Target, the archaeal ribonuclease VapC: MTVIDTNVLVYAVLRDSEFNEGARRLLASLERWVVPSIVLYELYWFFREEGYGGEEINAVISSILRSPRTKVVGDGGKYTKRALELTKNPKRFNDMVILATAQDFGRLATYDKKLRRDAERLGIDLLP

Starting binder, a nanobody: QVQLQESGGGLVQAGGSLRLSCAASGSESGPPIMGWYRQAPGKLRELVAAIASDGTTNYADSVKGRFTISRDNAKNTVYLQMNSLKAEDTAVYYCNALDKEWDLAILYWGQGTQVTVSS

Structure prediction before any mutation:
């Protein structure tokens, strides 16, 4: 199963984004989307910072939650603890939570170059 | 796949009125949310008004009482009636729609229409 990073969902949702077509094909190719709760929080704040109205943000997040492909994964403290051990730069803590989650599922979808390098070092398979 | 076509922009004197239209095509059940954003030179794009398919509206504080958003669900068309126009309303106005495409809600943008308010 594949853990989905925030940027994949951002690109897939924004029709005019640089990687929209690629992100949508990637998501469509997966039977399941493992979505960490922190990804949903980051997605909400991304659209808020971009100036989107609350109704549009709620509709985007709700569509992800309602998708039959989505498996939301809570933390329960487990991934936070691993992320604290992985984090060297505090600014990257959320990325380390996502990475720690991906360790349990074996595959990570992300366009973030730094996060891709971290995943490679830990033997996590990458998409695209 | 949703396509958005804006119309109705132009040059108008301060105090005047203008009506923008945006038709959405390619939506199977009509976009749940449609609206208008604007971008003035050197500024960030900002929400002007949005309307849901059930008629629920939301307005930026700067346009409340002067602008009215409405929609025709049969035509999947949203309208922005802009009254008491001011120089500060000068911007490119973008139609925006949210519509479901397979498993996700997708955000769509029009090409924009110029509104210029002269003093």
């Amino acid at each position: 199963m594949t853990v989905i990073d925030t940027n994949v969902l951002v690109y897939a949702v924004l029709r005019d984004s640089e990687f929209n077509e690629g992100a949508r094909r990637l998501l469509a190719s997966l039977e399941r989307w493992v979505v960490p709760s922190i990804v949903l929080y980051e997605l909400y704040w991304f659209f808020r910072e971009e100036g989107y109205g609350g109704e549009e943000i709620n509709a985007v997040i709700s569509s992800i939650l309602r998708s039959p492909r989505t498996k939301v994964v809570g933390d329960g403290g487990k991934y936070t603890k691993r992320a604290l051990e992985l984090t060297k730069n505090p600014k990257r803590f959320n990325d380390m939570v996502i990475l720690a989650t991906a360790q349990d599922f074996g595959r990570l979808a992300t366009y973030d170059k730094k996060l891709r390098r971290d995943a490679e070092r830990l033997g996590i398979d990458l998409l695209p | 796949q949703v396509q958005l076509q804006e119309s109705g922009g132009g040059l108008v004197q301060a105090g005047g009125s203008l009506r923008l239209s945006c038709a959405a095509s390619g939506s199977e059940s009509g976009p749940p949310i449609m609206g208008w954003y604007r971008q003035a030179p050197g500024k960030l794009r900002e929400l002007v008004a949005a309307i849901a398919s059930d008629g629920t509206t939301n307005y930026a504080d700067s346009v409340k009482g002067r602008f009215t958003i409405s929609r025709d669900n049969a035509k999947n068309t949203v309208y922005l009636q802009m009254n008491s126009l001011k120089a500060e309303d000068t911007a490119v106005y973008y139609c925006n729609a949210l519509d479901k495409e397979w498993d996700l809600a997708i955000l769509y943008w029009g090409q924009g229409t110029q509104v210029t308010v002269s003093s």

The site is largely helical. It offers hydrophobic residues such as Val13, Leu27, Val60 and the strand residue Trp33, acidic Glu55 and Glu56, and basic Arg15 and Arg24. The nanobody engages it mainly through CDR3.

Numbering is sequential along each chain, not by an antibody scheme. All mutations are in the binder, and the baseline is the best design so far. Structures and binding changes alike are computed, not observed.

## Mutant 1: four CDR3 positions

Problem: Would a mutant with Glu101→Gln, Trp102→Ile, Ala105→Trp and Leu107→Arg be preferred over the baseline?

Solution: No, the baseline is predicted to bind far better. The mutant has no reliable pose. Arg107 may bring charge into the hydrophobic patch around the target's Val13, Leu14 and Val60, but no mutation can be singled out.

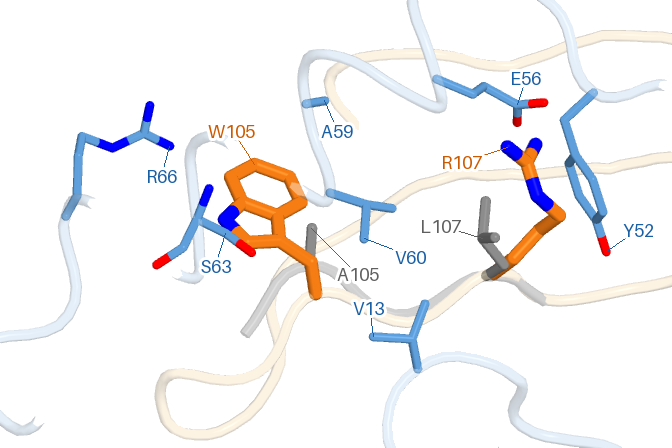
Leu107→Arg and Ala105→Trp overlaid on the earlier pose near target Val13, Val60 and Ser63, with old side chains gray, new ones orange and target residues blue. Here and below, any dashes link polar atoms that lie close in one sampled model; the text counts only contacts that most of the models share.

## Mutant 2: position 104

Problem: Does Leu104→Phe improve affinity?

Solution: No, predicted affinity is much poorer. Leucine rests against the target's Trp33 and Ile64; phenylalanine also reaches Leu9, Ala12, Val13 and Leu27. The ring may displace the loop, since binder Lys100 now approaches the like-charged target Arg66.

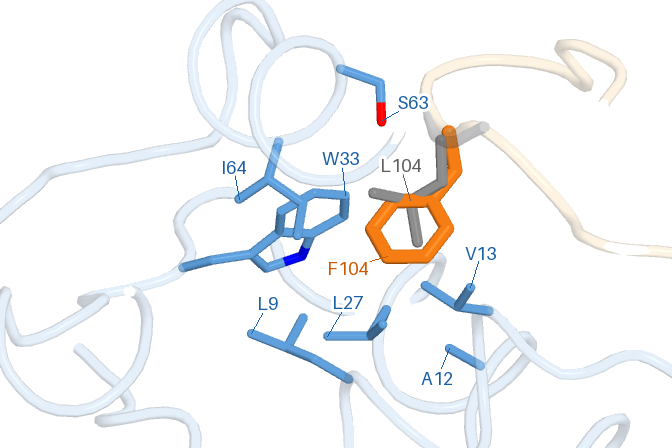
Leu104→Phe among target Leu9, Val13, Trp33 and Ile64.

## Mutant 3: position 33

Problem: Any binding penalty from Ile33→Val?

Solution: Yes, a large predicted penalty. This CDR1 isoleucine lies against the target's Glu55 and Glu56, which valine, one carbon smaller, only grazes. Reach seems to matter here.

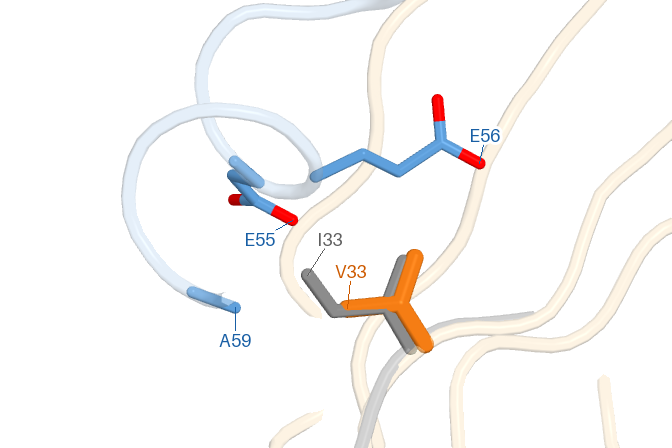
Ile33→Val beside target Glu55 and Glu56.

## Mutant 4: position 104

Problem: Could Leu104→Thr weaken the interaction?

Solution: Yes, it is expected to weaken it greatly. Small, polar threonine keeps the target's Trp33 but loses Ile64, and binder Asp103 loses its hydrogen bond to target Ser67. Taken with phenylalanine, this suggests a preference for leucine's size and shape.

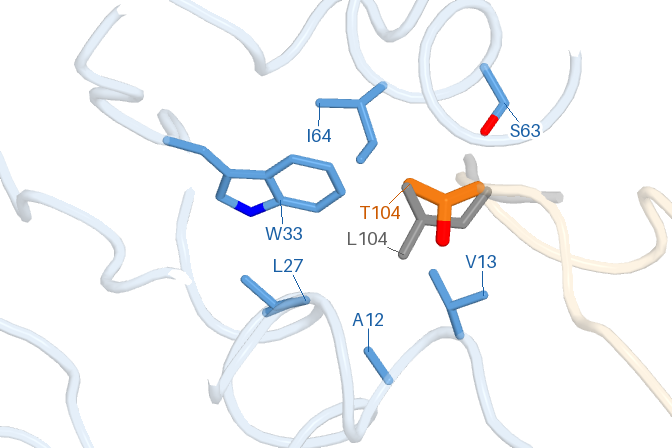
Leu104→Thr near target Trp33 and Ile64.

## Mutant 5: position 106

Problem: Would the Ile106→Ser mutant engage the target better?

Solution: No, the baseline is strongly favored in the prediction. Isoleucine sits against the target's Val13 and Arg15. Serine offers little nonpolar surface, which may be why no dependable pose emerges in this background.

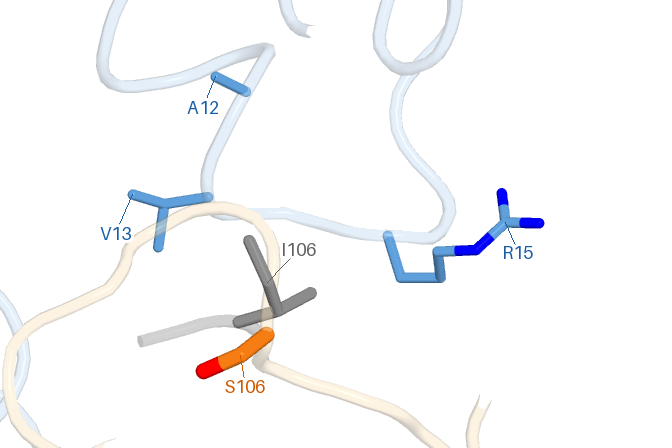
Ile106→Ser overlaid on the earlier pose by target Val13 and Arg15.

## Mutant 6: position 101

Problem: Does Glu101→Tyr give better affinity?

Solution: No, computed affinity is poorer. Glutamate forms a salt bridge with the target's Arg24. Tyrosine leans on that arginine, but packing apparently cannot replace the charge attraction.

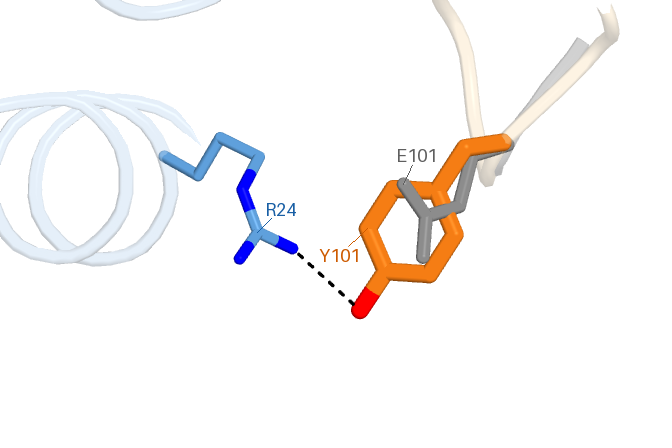
Glu101→Tyr beside target Arg24.

## Mutant 7: position 101

Problem: Is there a binding penalty from Glu101→Gln?

Solution: Yes, a penalty is predicted. Glutamine is glutamate's size but neutral, and the salt bridge to the target's Arg24 fades to a glancing touch. This points to charge as the useful feature.

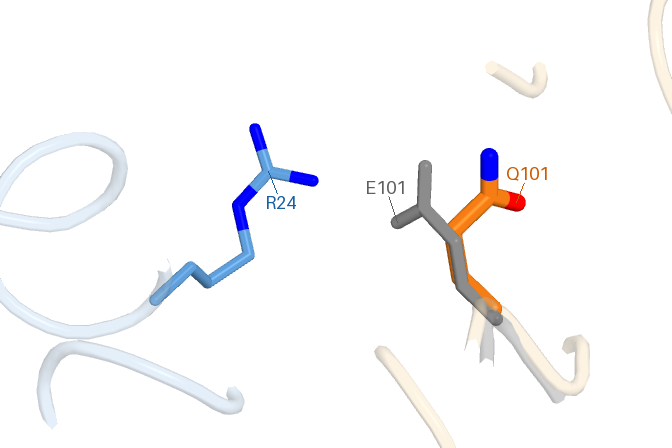
Glu101→Gln beside target Arg24.

## Mutant 8: position 98

Problem: Could Leu98→Gly weaken binding?

Solution: Yes, the modelled loss is large. Leucine covers the target's Glu56 and Ala59. Glycine removes that cover and may loosen CDR3; the mutant's pose is uncertain.

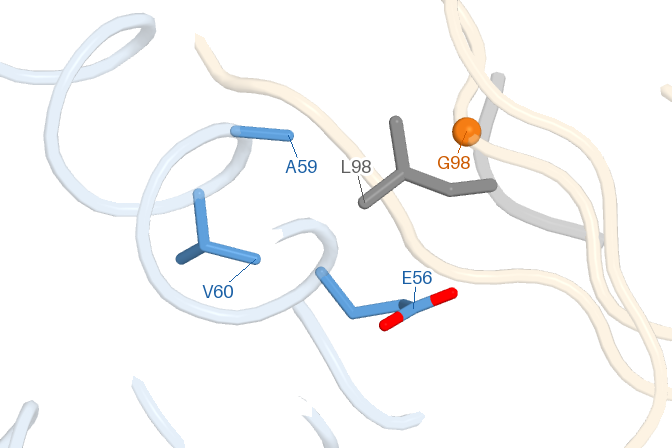
Leu98→Gly near target Glu56, Ala59 and Val60.

## Mutant 9: CDR2 and CDR3

Problem: Would a mutant with Ala52→Arg, Thr56→Lys, Leu98→Tyr and Trp102→Gln be preferred?

Solution: No, the baseline should bind far better, by prediction. Neither new positive charge pairs with the target's Glu55. Tyr98 loses target Glu56, and Gln102 gives up tryptophan's packing against target Leu27, Ala28, Trp33 and Arg69. Their separate costs are unknown.

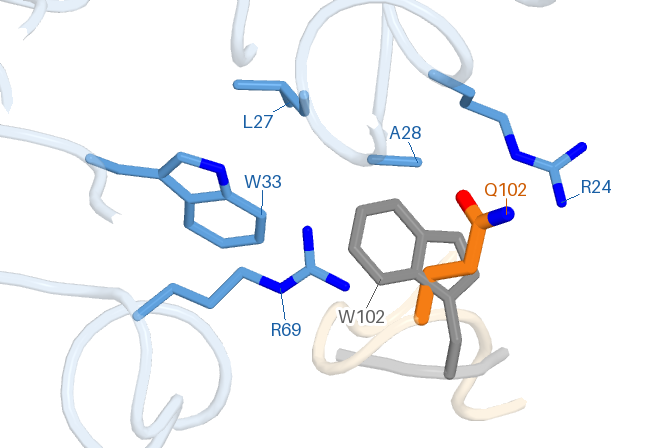
Trp102→Gln near target Leu27, Ala28, Trp33 and Arg69.

## Mutant 10: position 107

Problem: Does Leu107→Ile raise affinity?

Solution: Yes, predicted affinity is better, and this mutant becomes the baseline. Isoleucine keeps the backbone hydrogen bonds to the target's Val13 and Arg15 and most of the hydrophobic packing, though it loses Phe47 and Glu56. Binder Asn96 gains a hydrogen bond to target Glu56. Branching near the backbone may suit this strand-like pairing.

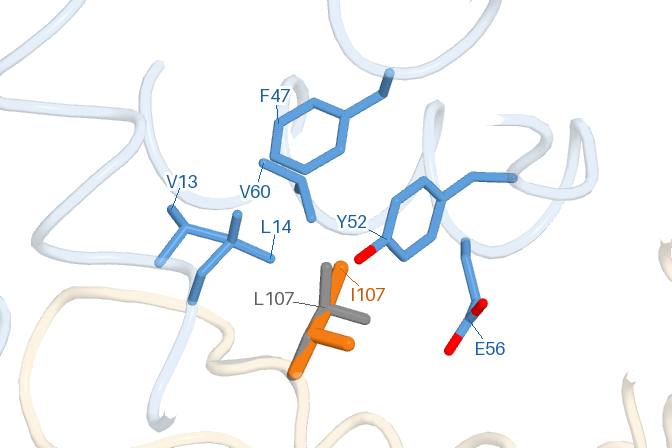
Leu107→Ile among target Val13, Leu14, Tyr52 and Val60.

## Mutant 11: position 106

Problem: With Ile107 in place, any penalty from Ile106→Ser?

Solution: Yes, a heavy one is computed. Isoleucine's packing against the target's Val13 and Arg15 disappears, and serine finds no lasting partner, which probably accounts for the loss.

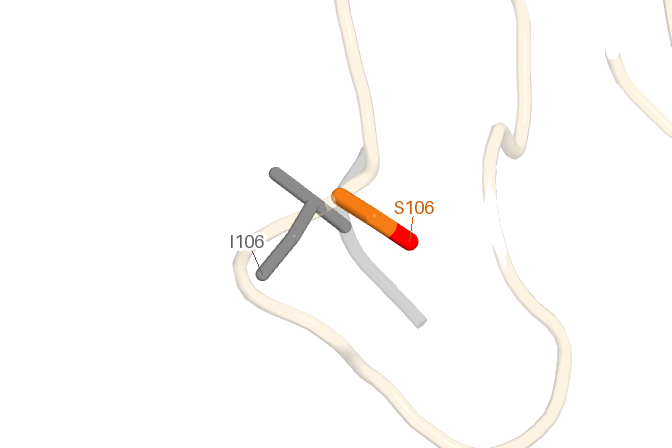
Ile106→Ser with the old binder overlaid on the new pose and no target residue near enough to draw.

## Mutant 12: four CDR3 positions

Problem: Could Asn96→Gln, Asp103→Gly, Leu104→Asp and Tyr108→Lys weaken the interaction?

Solution: Yes, severe weakening is predicted. No reliable pose forms. Plausible causes include losing Asp103's salt bridge to the target's Arg69, placing Asp104 in a hydrophobic spot, and bringing Lys108 near target Arg15.

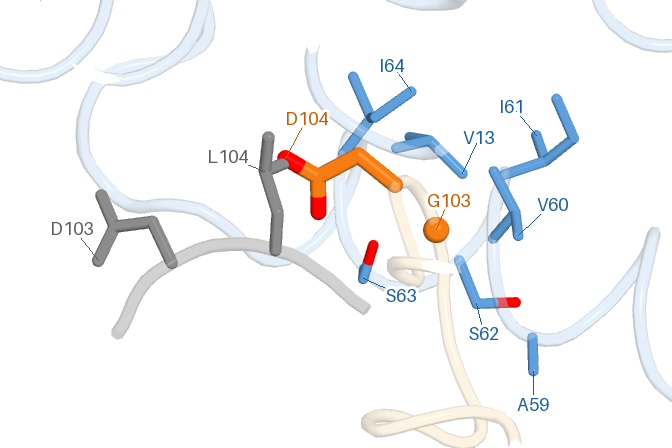
Asp103→Gly and Leu104→Asp overlaid on the earlier pose near target Val60, Ser63 and Ile64.

## Mutant 13: position 100

Problem: Would the Lys100→Leu mutant be preferred?

Solution: Yes, it is predicted to bind better and becomes the baseline. Lysine sits near the target's Arg66, whereas leucine merely brushes Ser63, so relief of repulsion is the likely gain. Binder Ile106 also picks up target Arg24, while binder Asp103 loses its hydrogen bond to target Ser67.

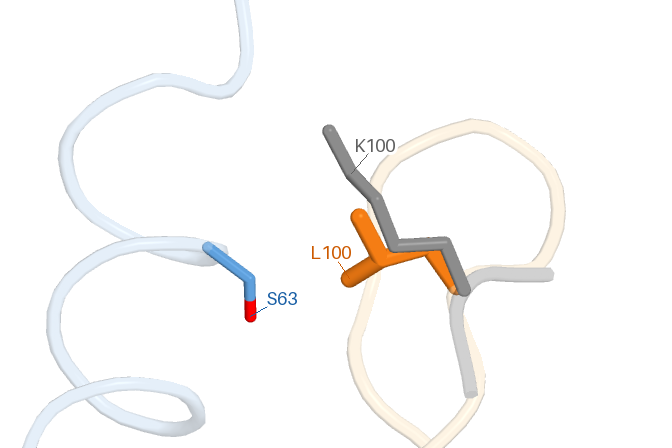
Lys100→Leu near target Ser63.

## Mutant 14: CDR2 and CDR3

Problem: Do Ala52→Leu, Thr56→Lys, Asn58→Val and Glu101→Asp improve affinity?

Solution: Yes, modelled affinity rises, and all four carry forward. Leu52 and Lys56 replace residues with no steady contact, packing against the target's Glu55 and forming a salt bridge with it, respectively. Val58 only skims it. Asp101 restores the salt bridge to target Arg24, which Glu101 had drifted from, and adds a backbone hydrogen bond. No single mutation can claim the gain.

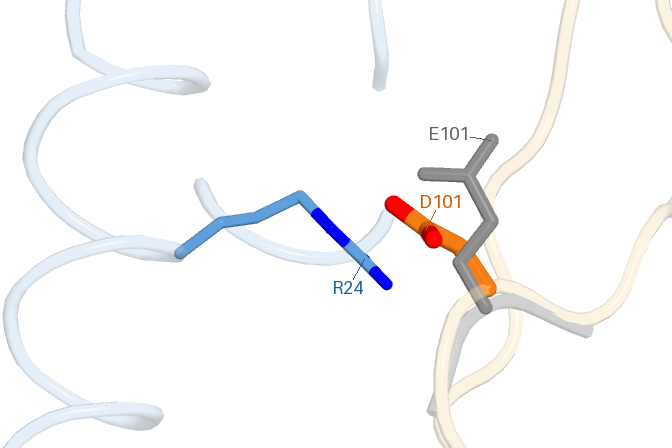
Glu101→Asp beside target Arg24.

## Mutant 15: CDR1 and CDR3

Problem: Any binding penalty from Gly30→Leu, Asp101→Glu, Trp102→Glu and Ile106→Ser?

Solution: None is predicted, and no bonus either, so the baseline stays. Leu30 makes no steady contact, Glu101 lacks the salt bridge, and Glu102 sheds most of tryptophan's packing. Ser106 now hydrogen-bonds to the target's Arg24, which may compensate, though the contacts do not fully explain the tolerance.

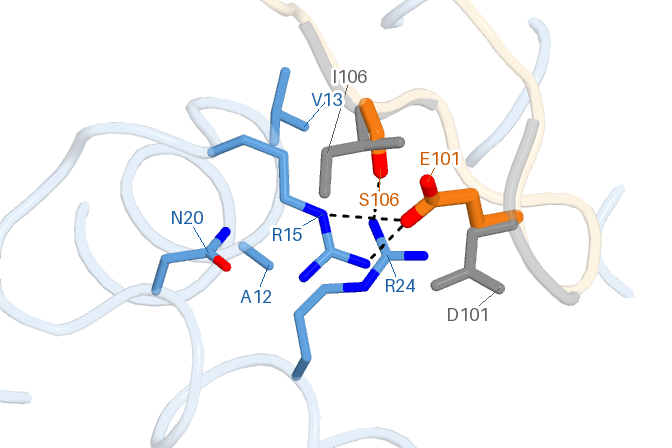
Ile106→Ser and Asp101→Glu near target Arg15 and Arg24.

## Mutant 16: all three CDRs

Problem: Could Ile33→His, Leu52→Glu, Asp101→Gln and Leu104→Tyr weaken binding?

Solution: Yes, it is expected to fall sharply. His33 shifts from the target's Glu55 to Glu56, Glu52 puts like charge beside target Glu55, and Gln101 loses target Arg24. Tyr104 packs against target Ala12, Leu27 and Trp33 but lacks leucine's backbone hydrogen bond to Arg24. Any of these could contribute.

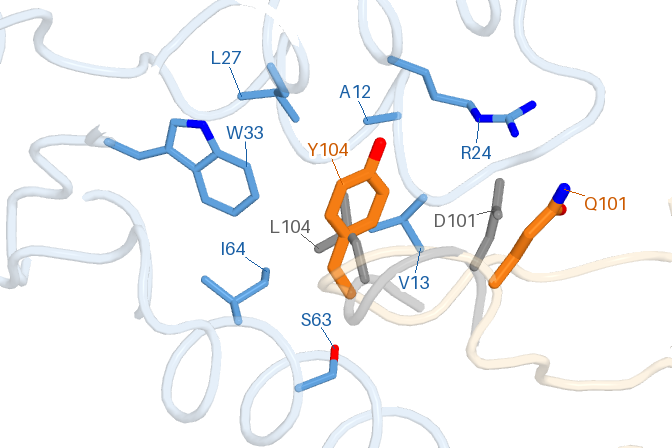
Leu104→Tyr and Asp101→Gln near target Arg24, Leu27 and Trp33.

## Mutant 17: position 101

Problem: Would the Asp101→Glu mutant be preferred?

Solution: No; neither is predicted to bind better, and Asp101 stays. Glutamate keeps the backbone hydrogen bond to the target's Arg24 without the salt bridge. A nearby negative charge may be enough.

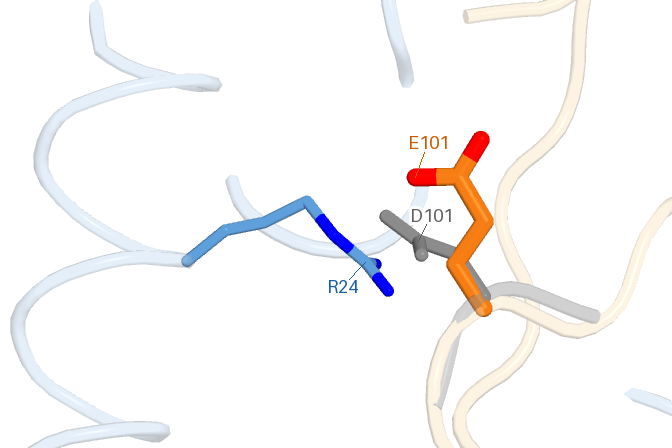
Asp101→Glu beside target Arg24.

## What the target wants

The best design is mutant 14, predicted to bind far better than the start, with a confidently modelled interface. It carries Ala52→Leu, Thr56→Lys, Asn58→Val, Lys100→Leu, Glu101→Asp and Leu107→Ile.

Final sequence: QVQLQESGGGLVQAGGSLRLSCAASGSESGPPIMGWYRQAPGKLRELVAAILSDGKTVYADSVKGRFTISRDNAKNTVYLQMNSLKAEDTAVYYCNALDLDWDLAIIYWGQGTQVTVSS

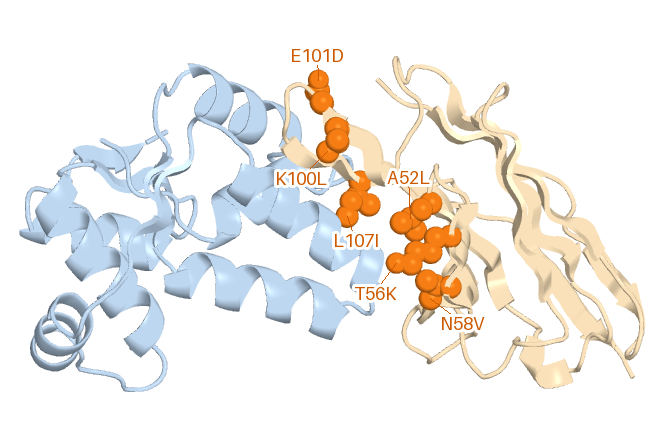
The final complex, with the target pale blue, the binder pale orange and changed side chains as orange spheres.

The predictions favor a hydrophobic CDR3: Ile107 pairing with the backbone of target Val13 and Arg15, Leu98 over target Glu56 and Ala59, and leucine at 104. Binder Ile106 and Trp102 add packing, though one later combination tolerates polar replacements. Framework Tyr37 and Trp109, never varied, hydrogen-bond to target Glu56 and Tyr52, respectively.

Around this core, the predictions favor either acidic residue at binder 101 facing target Arg24, a neutral residue at 100, and Ile33, Leu52 and Lys56 around target Glu55, the last two supported only as part of a group. They disfavor shrinking binder 33 or 98, aromatic or polar residues at 104, serine alone at 106, and like charges near target Arg66 or Glu55.